Side-chain replacements in an antibody Fv directed at MIC13

The starting design was an antibody Fv modelled against MICOS complex subunit MIC13 from jawed vertebrates. The structures were computed rather than measured, and every effect on binding is a judgement drawn from a prediction of the interface.

Target sequence: MNSSFPPLQNVEVSVWVTVLAVIWLHTTCVDQREEWELLEKKAVSWIRAKAGSSLGEIVRAGNELLKSSVDPKVFGL

Starting design: VH: QVQLKESGPGLVAPSQSLSITCTVSGFSLTDHNMNWVRQPPGKGLEWLGMIGKNGNTYYNSALKSRLSISKDNSKSQVFLKMNSLHTDDTARYYCARSTIFSLDYWGQGTTLTVSS VL: DIQMTQSPASLSASVGETVTITCRASGNIEKFLAWYQQKQGKSPQLLVYYAKLLKDGVPSRFSGSGSGTQYSLKINSLQPEDFGSYYCQHVYSLPYTFGGGTKLEIK

Predicted starting complex, target first:
Amino acid sequence: MNSSFPPLQNVEVSVWVTVLAVIWLHTTCVDQREEWELLEKKAVSWIRAKAGSSLGEIVRAGNELLKSSVDPKVFGL
Amino acid sequence: QVQLKESGPGLVAPSQSLSITCTVSGFSLTDHNMNWVRQPPGKGLEWLGMIGKNGNTYYNSALKSRLSISKDNSKSQVFLKMNSLHTDDTARYYCARSTIFSLDYWGQGTTLTVSS
Amino acid sequence: DIQMTQSPASLSASVGETVTITCRASGNIEKFLAWYQQKQGKSPQLLVYYAKLLKDGVPSRFSGSGSGTQYSLKINSLQPEDFGSYYCQHVYSLPYTFGGGTKLEIK
């Protein structure tokens, strides 16, 4: 994962990293889904609460960075 | 509908102080960082500073000694103060909302002329 | 501080042409680069964020690209409403500096 994040508020960086982690789980760790499913649910609930209306842009940027196409519905969008 | 609108004094004498207010609607100042940007006549954009959703402030280092940014979340207002005005401070002043990727919404701007 | 060098400073082109505007950052900005359009007498408006992603409502004839320190905005099939000034800005680290701008004039 790229470590070069904007020098924004700590919450904004945490939201960005969490979105990237969820995308990564859905593209790379499908075989271990049962092991991370509960954690992913908690993460999605948290990022929805923190990102608000910005979540769509963050998911689009995360898919672009990771060259993936995880369905926005994973994030409740 | 996201809207931002700047209001300020228009004309100010050198050495005096500027106060500009940005009034926002359609979003909460507790959810978004807010920026000030200026543009001298016929010239480019200059970033002045930012106030974060949590109230932390950051300034253009060249102007830091003269700038102060504050906000009132309950009134949906952001304030820019600038002391010791020079004629070079003549510009259109914008407030703009930011995301982690951009300044996604801008006000119409308000013109400040510094002239004796 | 990261400085943005934008070129060209001005550009004349005919309707229907394709033009490219470039920005170079003095350090790696990791695609945290936005492009703005400013029409005469108006405020800037966001066109592109994260180097490549179009803001909703922006025509697909606009495209952004780049990574690291080198970024470009391309306008295909130039239309009369595209003339004005264009600015890049990084949002990688504070301060969020702008490029010097490109004035695009229709020939």

Numbering runs sequentially along each chain, without an antibody scheme. Binder residues carry HC or LC for heavy or light chain, and unprefixed residues belong to the target.

The Fv sat across the target's N-terminal loop and a helix running through E57 to L65. In CDR-H3, HC F101 lay against W16, E57, I58 and A61, while HC N33 and HC K53 held E12. LC F32 rested on P6, and LC Y49, LC Y50, LC K52 and LC L53 lined the helix. Each round was compared with the baseline, the best design up to that point.

The first round combined HC F101->T + LC Y92->F. The phenylalanine bridged W16 and the helix, whereas the tyrosine only grazed S4 and P6. Predicted binding went down sharply, and no reliable pose emerged. A small polar threonine probably could not cover the same nonpolar surface, though the pairing left the cause uncertain.

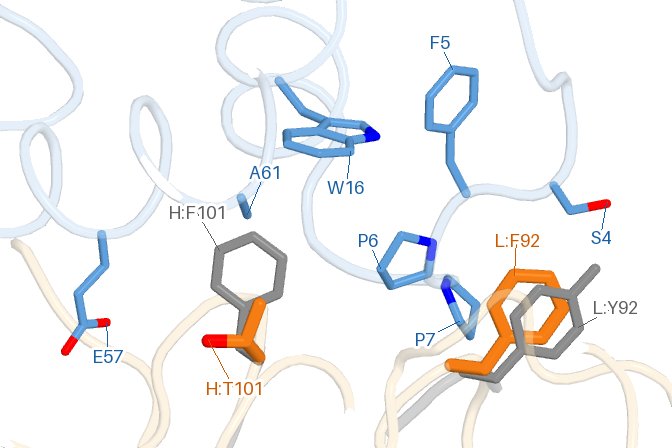
HC F101->T + LC Y92->F laid onto the baseline pose near S4, P6, W16, E57 and A61, with old side chains gray, new ones orange and target residues blue. Dashes in these pictures mark polar contacts in a single prediction; the text goes by what most predictions agree on, which may be fewer bonds.

Next came HC I100->P + LC Y92->R. The isoleucine, in CDR-H3, touched L8, E12 and W16, and the CDR-L3 tyrosine brushed S4 and P6. Modelled binding of the target improved, and the pair entered the baseline. The pose shifted, with the proline against Q9, S54 and I58 and the arginine hydrogen bonded to S4. HC N33 and HC K53 released E12, while HC D31, HC N33 and HC M50 picked up L8 or Q9. Proline may have stiffened CDR-H3 in a useful shape, but neither replacement was tested alone.

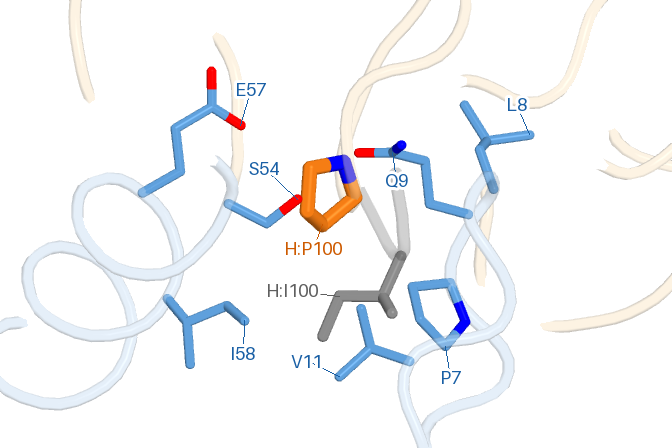
HC I100->P with L8, Q9, S54, E57 and I58.

Round three tried HC D31->E + LC L53->V. The CDR-H1 aspartate bonded to Q9 through its backbone, and the CDR-L2 leucine lay on R60 and E64. In this variant, predicted recognition of the target was poorer. Valine kept the leucine's partners, but glutamate made no lasting contact, and HC S98 and LC V91 lost L8. A looser hold on the target's loop seemed the likely cost.

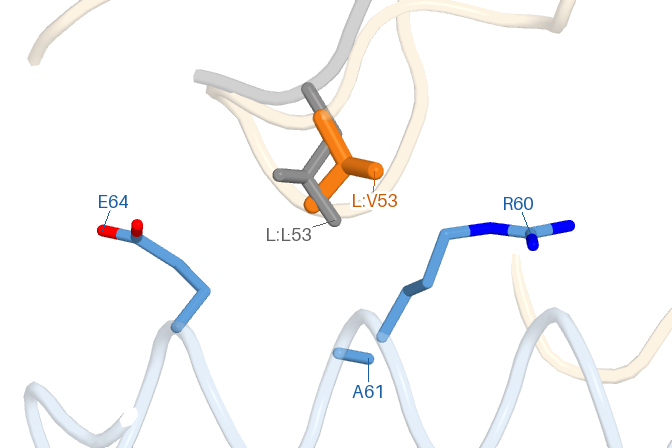
LC L53->V with R60, A61 and E64.

HC N33->H + HC F101->W altered both sides of the site. The asparagine touched L8 and Q9 and bonded to the L8 backbone, while the phenylalanine now met F5, E57, I58 and A61. With this pair, the binder was predicted to bind far less tightly, and it had no dependable pose. Either bulkier side chain could have crowded a close fit.

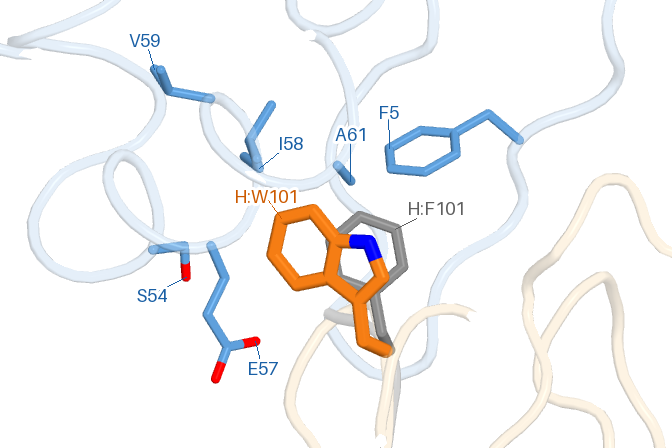
HC F101->W laid onto the baseline pose among F5, E57, I58 and A61.

Round five made HC F101->Y + HC S102->G, replacing the ring between F5 and the helix and a serine that hardly reached L8. The variant showed greatly reduced computed binding and could not be placed with confidence. A hydroxyl may have been unwelcome in that largely nonpolar space, or glycine may have made CDR-H3 too flexible.

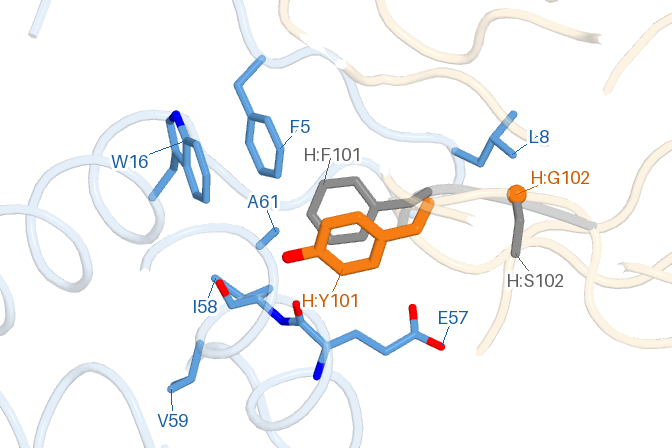
HC F101->Y + HC S102->G laid onto the baseline pose near F5, L8, E57, I58 and A61.

In HC T99->W + LC S93->R, the threonine had leaned on E57 and hydrogen bonded to it, while the serine had no regular partner. Predicted binding fell steeply, leaving no trustworthy pose. Tryptophan was plausibly too large for this part of CDR-H3, although the arginine could not be excused.

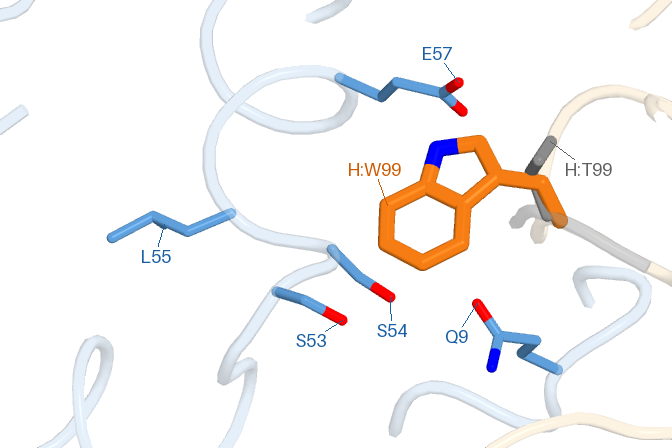
HC T99->W laid onto the baseline pose near Q9, S53, S54 and E57.

LC V91->M lengthened a CDR-L3 side chain that sat against L8. Modelled binding deteriorated. The methionine found no steady partner, the pose moved, and HC D31, HC N33 and HC M50 lost contacts with L8 or Q9. The compact valine apparently helped seat L8 in a way that a long, flexible chain did not.

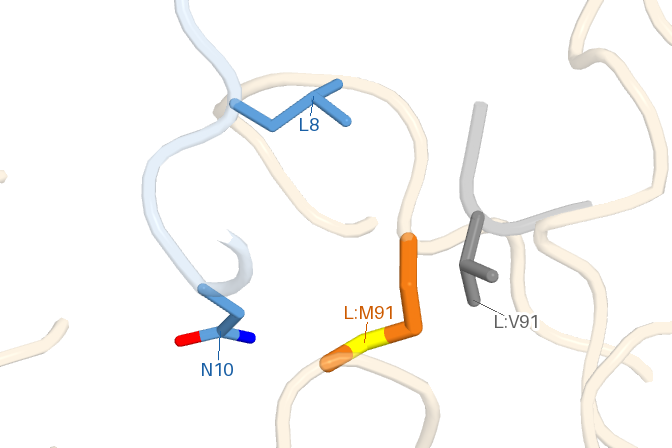
LC V91->M with L8 and N10.

Round eight paired HC T99->L + LC Y50->M, removing the threonine bonded to E57 and a CDR-L2 tyrosine lying on A61 and E64. Recognition of the target was computed to be poorer. Leucine touched E57 without the hydrogen bond, and methionine kept only A61. HC F101 traded I58 for P6 and P7, and LC R92 let go of S4. Thinner coverage of the helix was a possible cause.

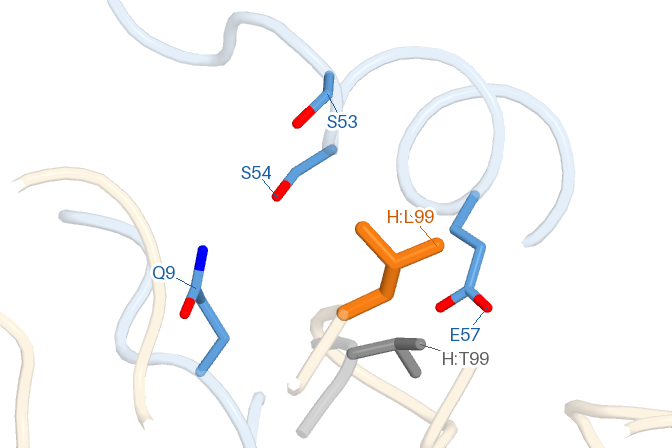
HC T99->L with Q9, S53, S54 and E57.

LC Y50->L then changed that tyrosine over A61 and E64 by itself. The binder appeared, in the prediction, to bind much less tightly, and no convincing pose was found. Hydrophobicity alone seemed insufficient here, perhaps because the helix needed the reach and flat face of a ring.

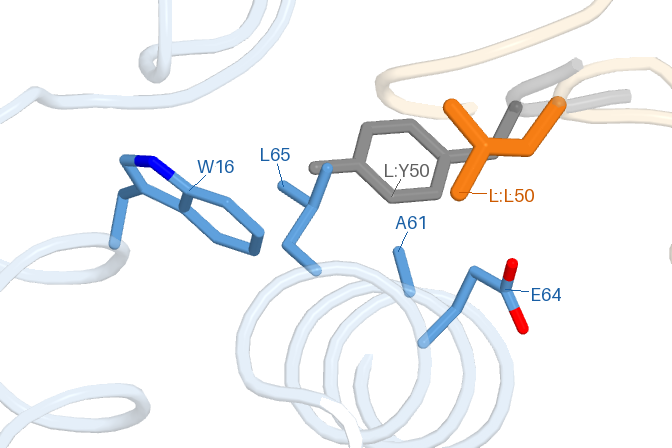
LC Y50->L with W16, A61, E64 and L65.

HC T99->A trimmed the threonine that touched and bonded to E57. The variant showed improved predicted binding and became the baseline. Alanine only skimmed L8, Q9 and E57, while HC S98 gained contact with Q9 and HC F101 lost E57. The hydrogen bond was thus dispensable. A smaller residue may have let CDR-H3 settle against the target's loop, consistent with the poorer leucine and tryptophan variants.

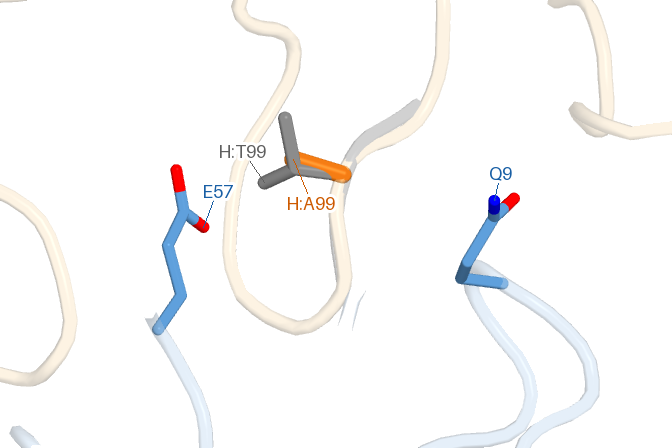
HC T99->A with Q9 and E57.

Round eleven joined HC G52->Q + LC V91->M. The CDR-H2 glycine had no consistent contact, and the valine still rested on L8. Computed binding went down. Glutamine just reached Q9, and methionine left L8 to graze P7 and N10. HC S98 bonded to N10, and Q9 moved from HC N33 and HC S98 toward LC L94, suggesting that the loop had been displaced.

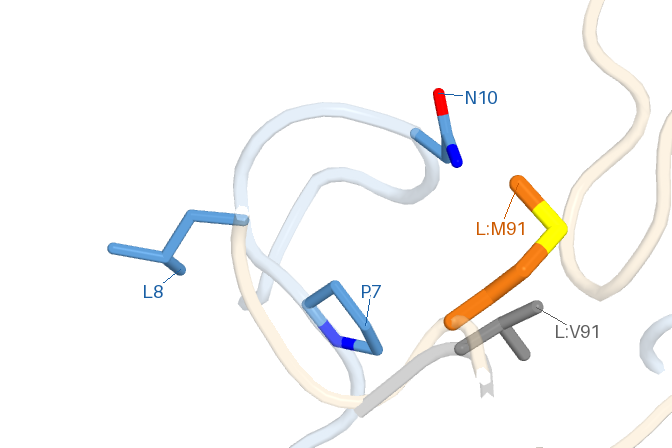
LC V91->M with P7, L8 and N10.

HC S102->F + LC F32->L enlarged the serine at the edge of L8 and removed the CDR-L1 ring on P6. Predicted binding deteriorated severely, with no credible pose. Aromatic rings often stack well on proline, so that loss may have mattered, but the added bulk near L8 was an equally plausible cause.

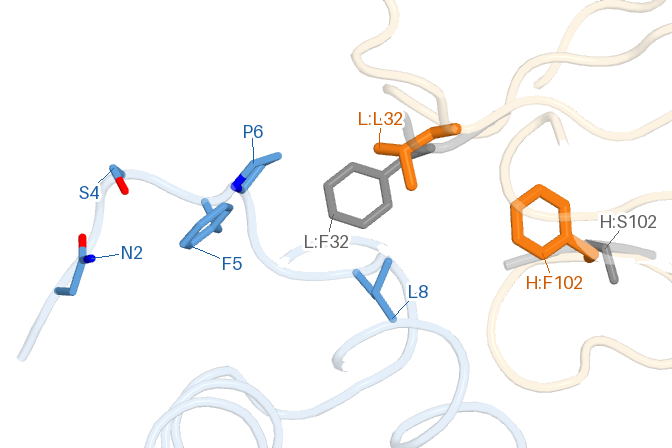
HC S102->F + LC F32->L with F5, P6 and L8.

LC V91->M was then tried alone on the baseline carrying HC A99, again replacing the valine against L8. Modelled recognition of the target was far poorer. The pose shifted and methionine barely reached N10. New bonds from HC Y58 to Q9 and HC S98 to N10 evidently did not compensate. Every variant with this methionine had lost the position's contact with L8, which pointed to a poor fit.

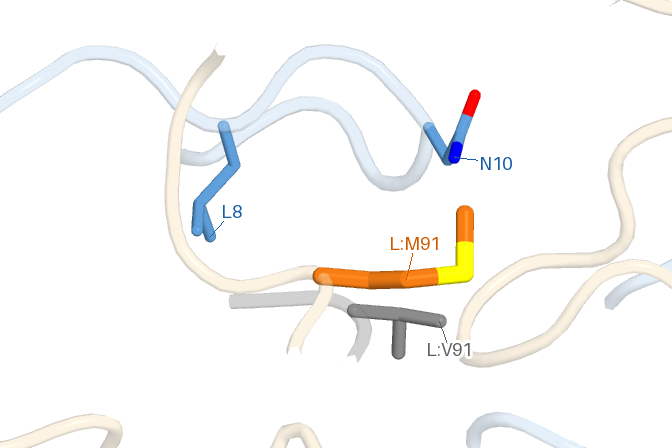
LC V91->M with L8 and N10.

Round fourteen brought HC S98->A + LC Y96->M. Both old residues hydrogen bonded to the L8 backbone and touched L8, with the serine also meeting Q9 and the tyrosine P7. With this pair, the binder was expected to bind more tightly, and both were carried forward. Alanine stayed on L8 and Q9, and methionine on L8. HC F101 added P6 and E57, and LC E30 bonded to S4. A less polar pocket may have suited the target's leucine, though the two contributions could not be separated.

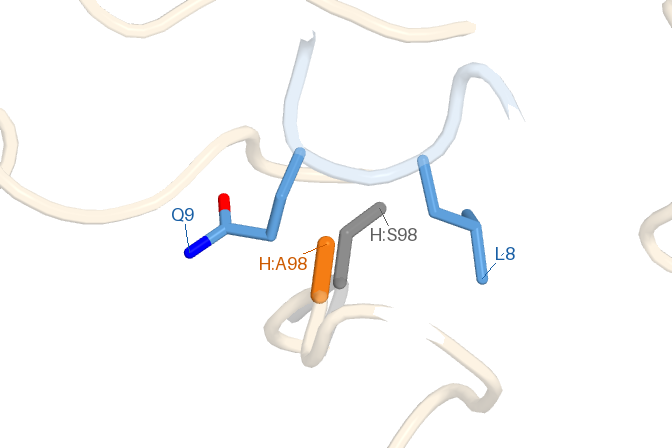
HC S98->A with L8 and Q9.

LC Y50->Q put an amide in place of the ring, which by now covered A61, E64 and L65. The variant showed strongly reduced predicted binding. Glutamine retained only A61, and a new contact between HC P100 and Q9 did not make up for it. As with leucine and methionine, the likely deficit was the broad aromatic surface.

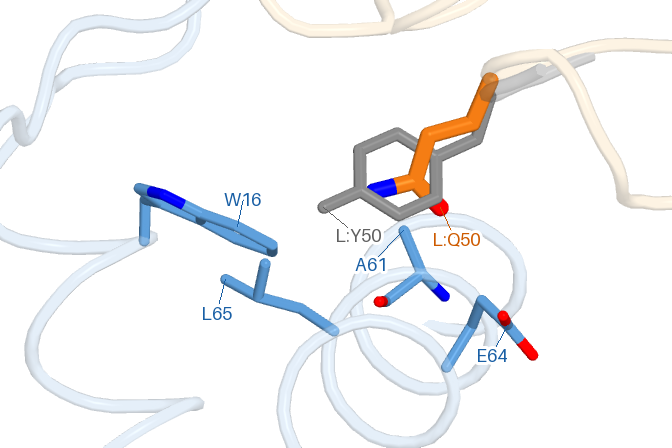
LC Y50->Q with A61, E64 and L65.

LC V91->T + LC R92->F changed neighbours in CDR-L3, the valine against P6 and L8 and the arginine bonded to S4. Computed binding dropped heavily. Threonine merely brushed Q9, phenylalanine made no stable contact, and the shifted pose cost HC D31 and HC N33 contacts with L8 or Q9. Either polarity beside L8 or the missing bond to S4 could have unseated the loop.

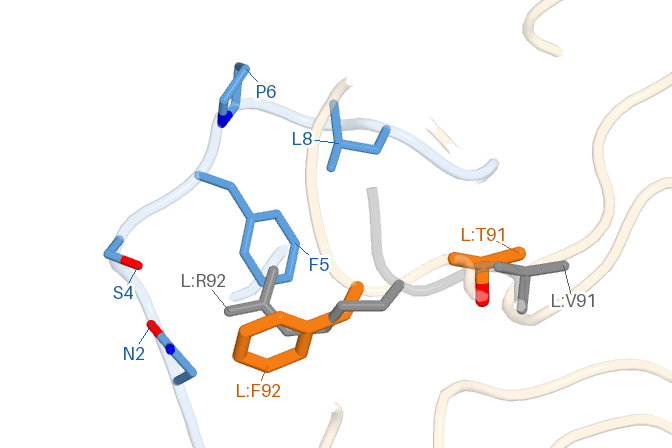
LC V91->T + LC R92->F with S4, P6 and L8.

The best design overall came from round fourteen and carried HC S98->A + HC T99->A + HC I100->P + LC Y92->R + LC Y96->M. Its interface was modelled with confidence, and its predicted binding was far better than that of the start.

Final design: VH: QVQLKESGPGLVAPSQSLSITCTVSGFSLTDHNMNWVRQPPGKGLEWLGMIGKNGNTYYNSALKSRLSISKDNSKSQVFLKMNSLHTDDTARYYCARAAPFSLDYWGQGTTLTVSS VL: DIQMTQSPASLSASVGETVTITCRASGNIEKFLAWYQQKQGKSPQLLVYYAKLLKDGVPSRFSGSGSGTQYSLKINSLQPEDFGSYYCQHVRSLPMTFGGGTKLEIK

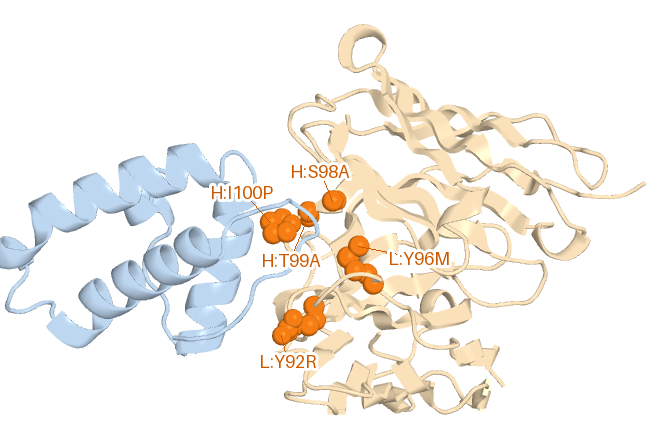
The whole final complex, with the target pale blue, the binder pale orange and side chains that differ from the start as orange spheres.

For this target, the predictions favored holding the S4 to N10 loop and the S54 to L65 helix together. Around L8 they favored a nonpolar pocket of HC M50, HC A98, LC V91 and LC M96, with HC D31, HC H32 and HC N33 supplying hydrogen bonds to Q9 and its neighbours. In CDR-H3 they favored a small HC A99, then HC P100 on the helix and HC F101 bridging helix and loop. The clearest case for an aromatic ring was LC Y50 over A61, E64 and L65. LC F32 covered F5 and P6, while polar contacts ran from LC R92 to S4, LC Y49 to R60 and LC K52 to E64.

The predictions argued against methionine at LC 91 and against leucine or glutamine at LC 50. Less certainly, since these changes came only in pairs, they disfavored bulk at HC 99, polarity at LC 91 and any of the replacements tried for HC F101.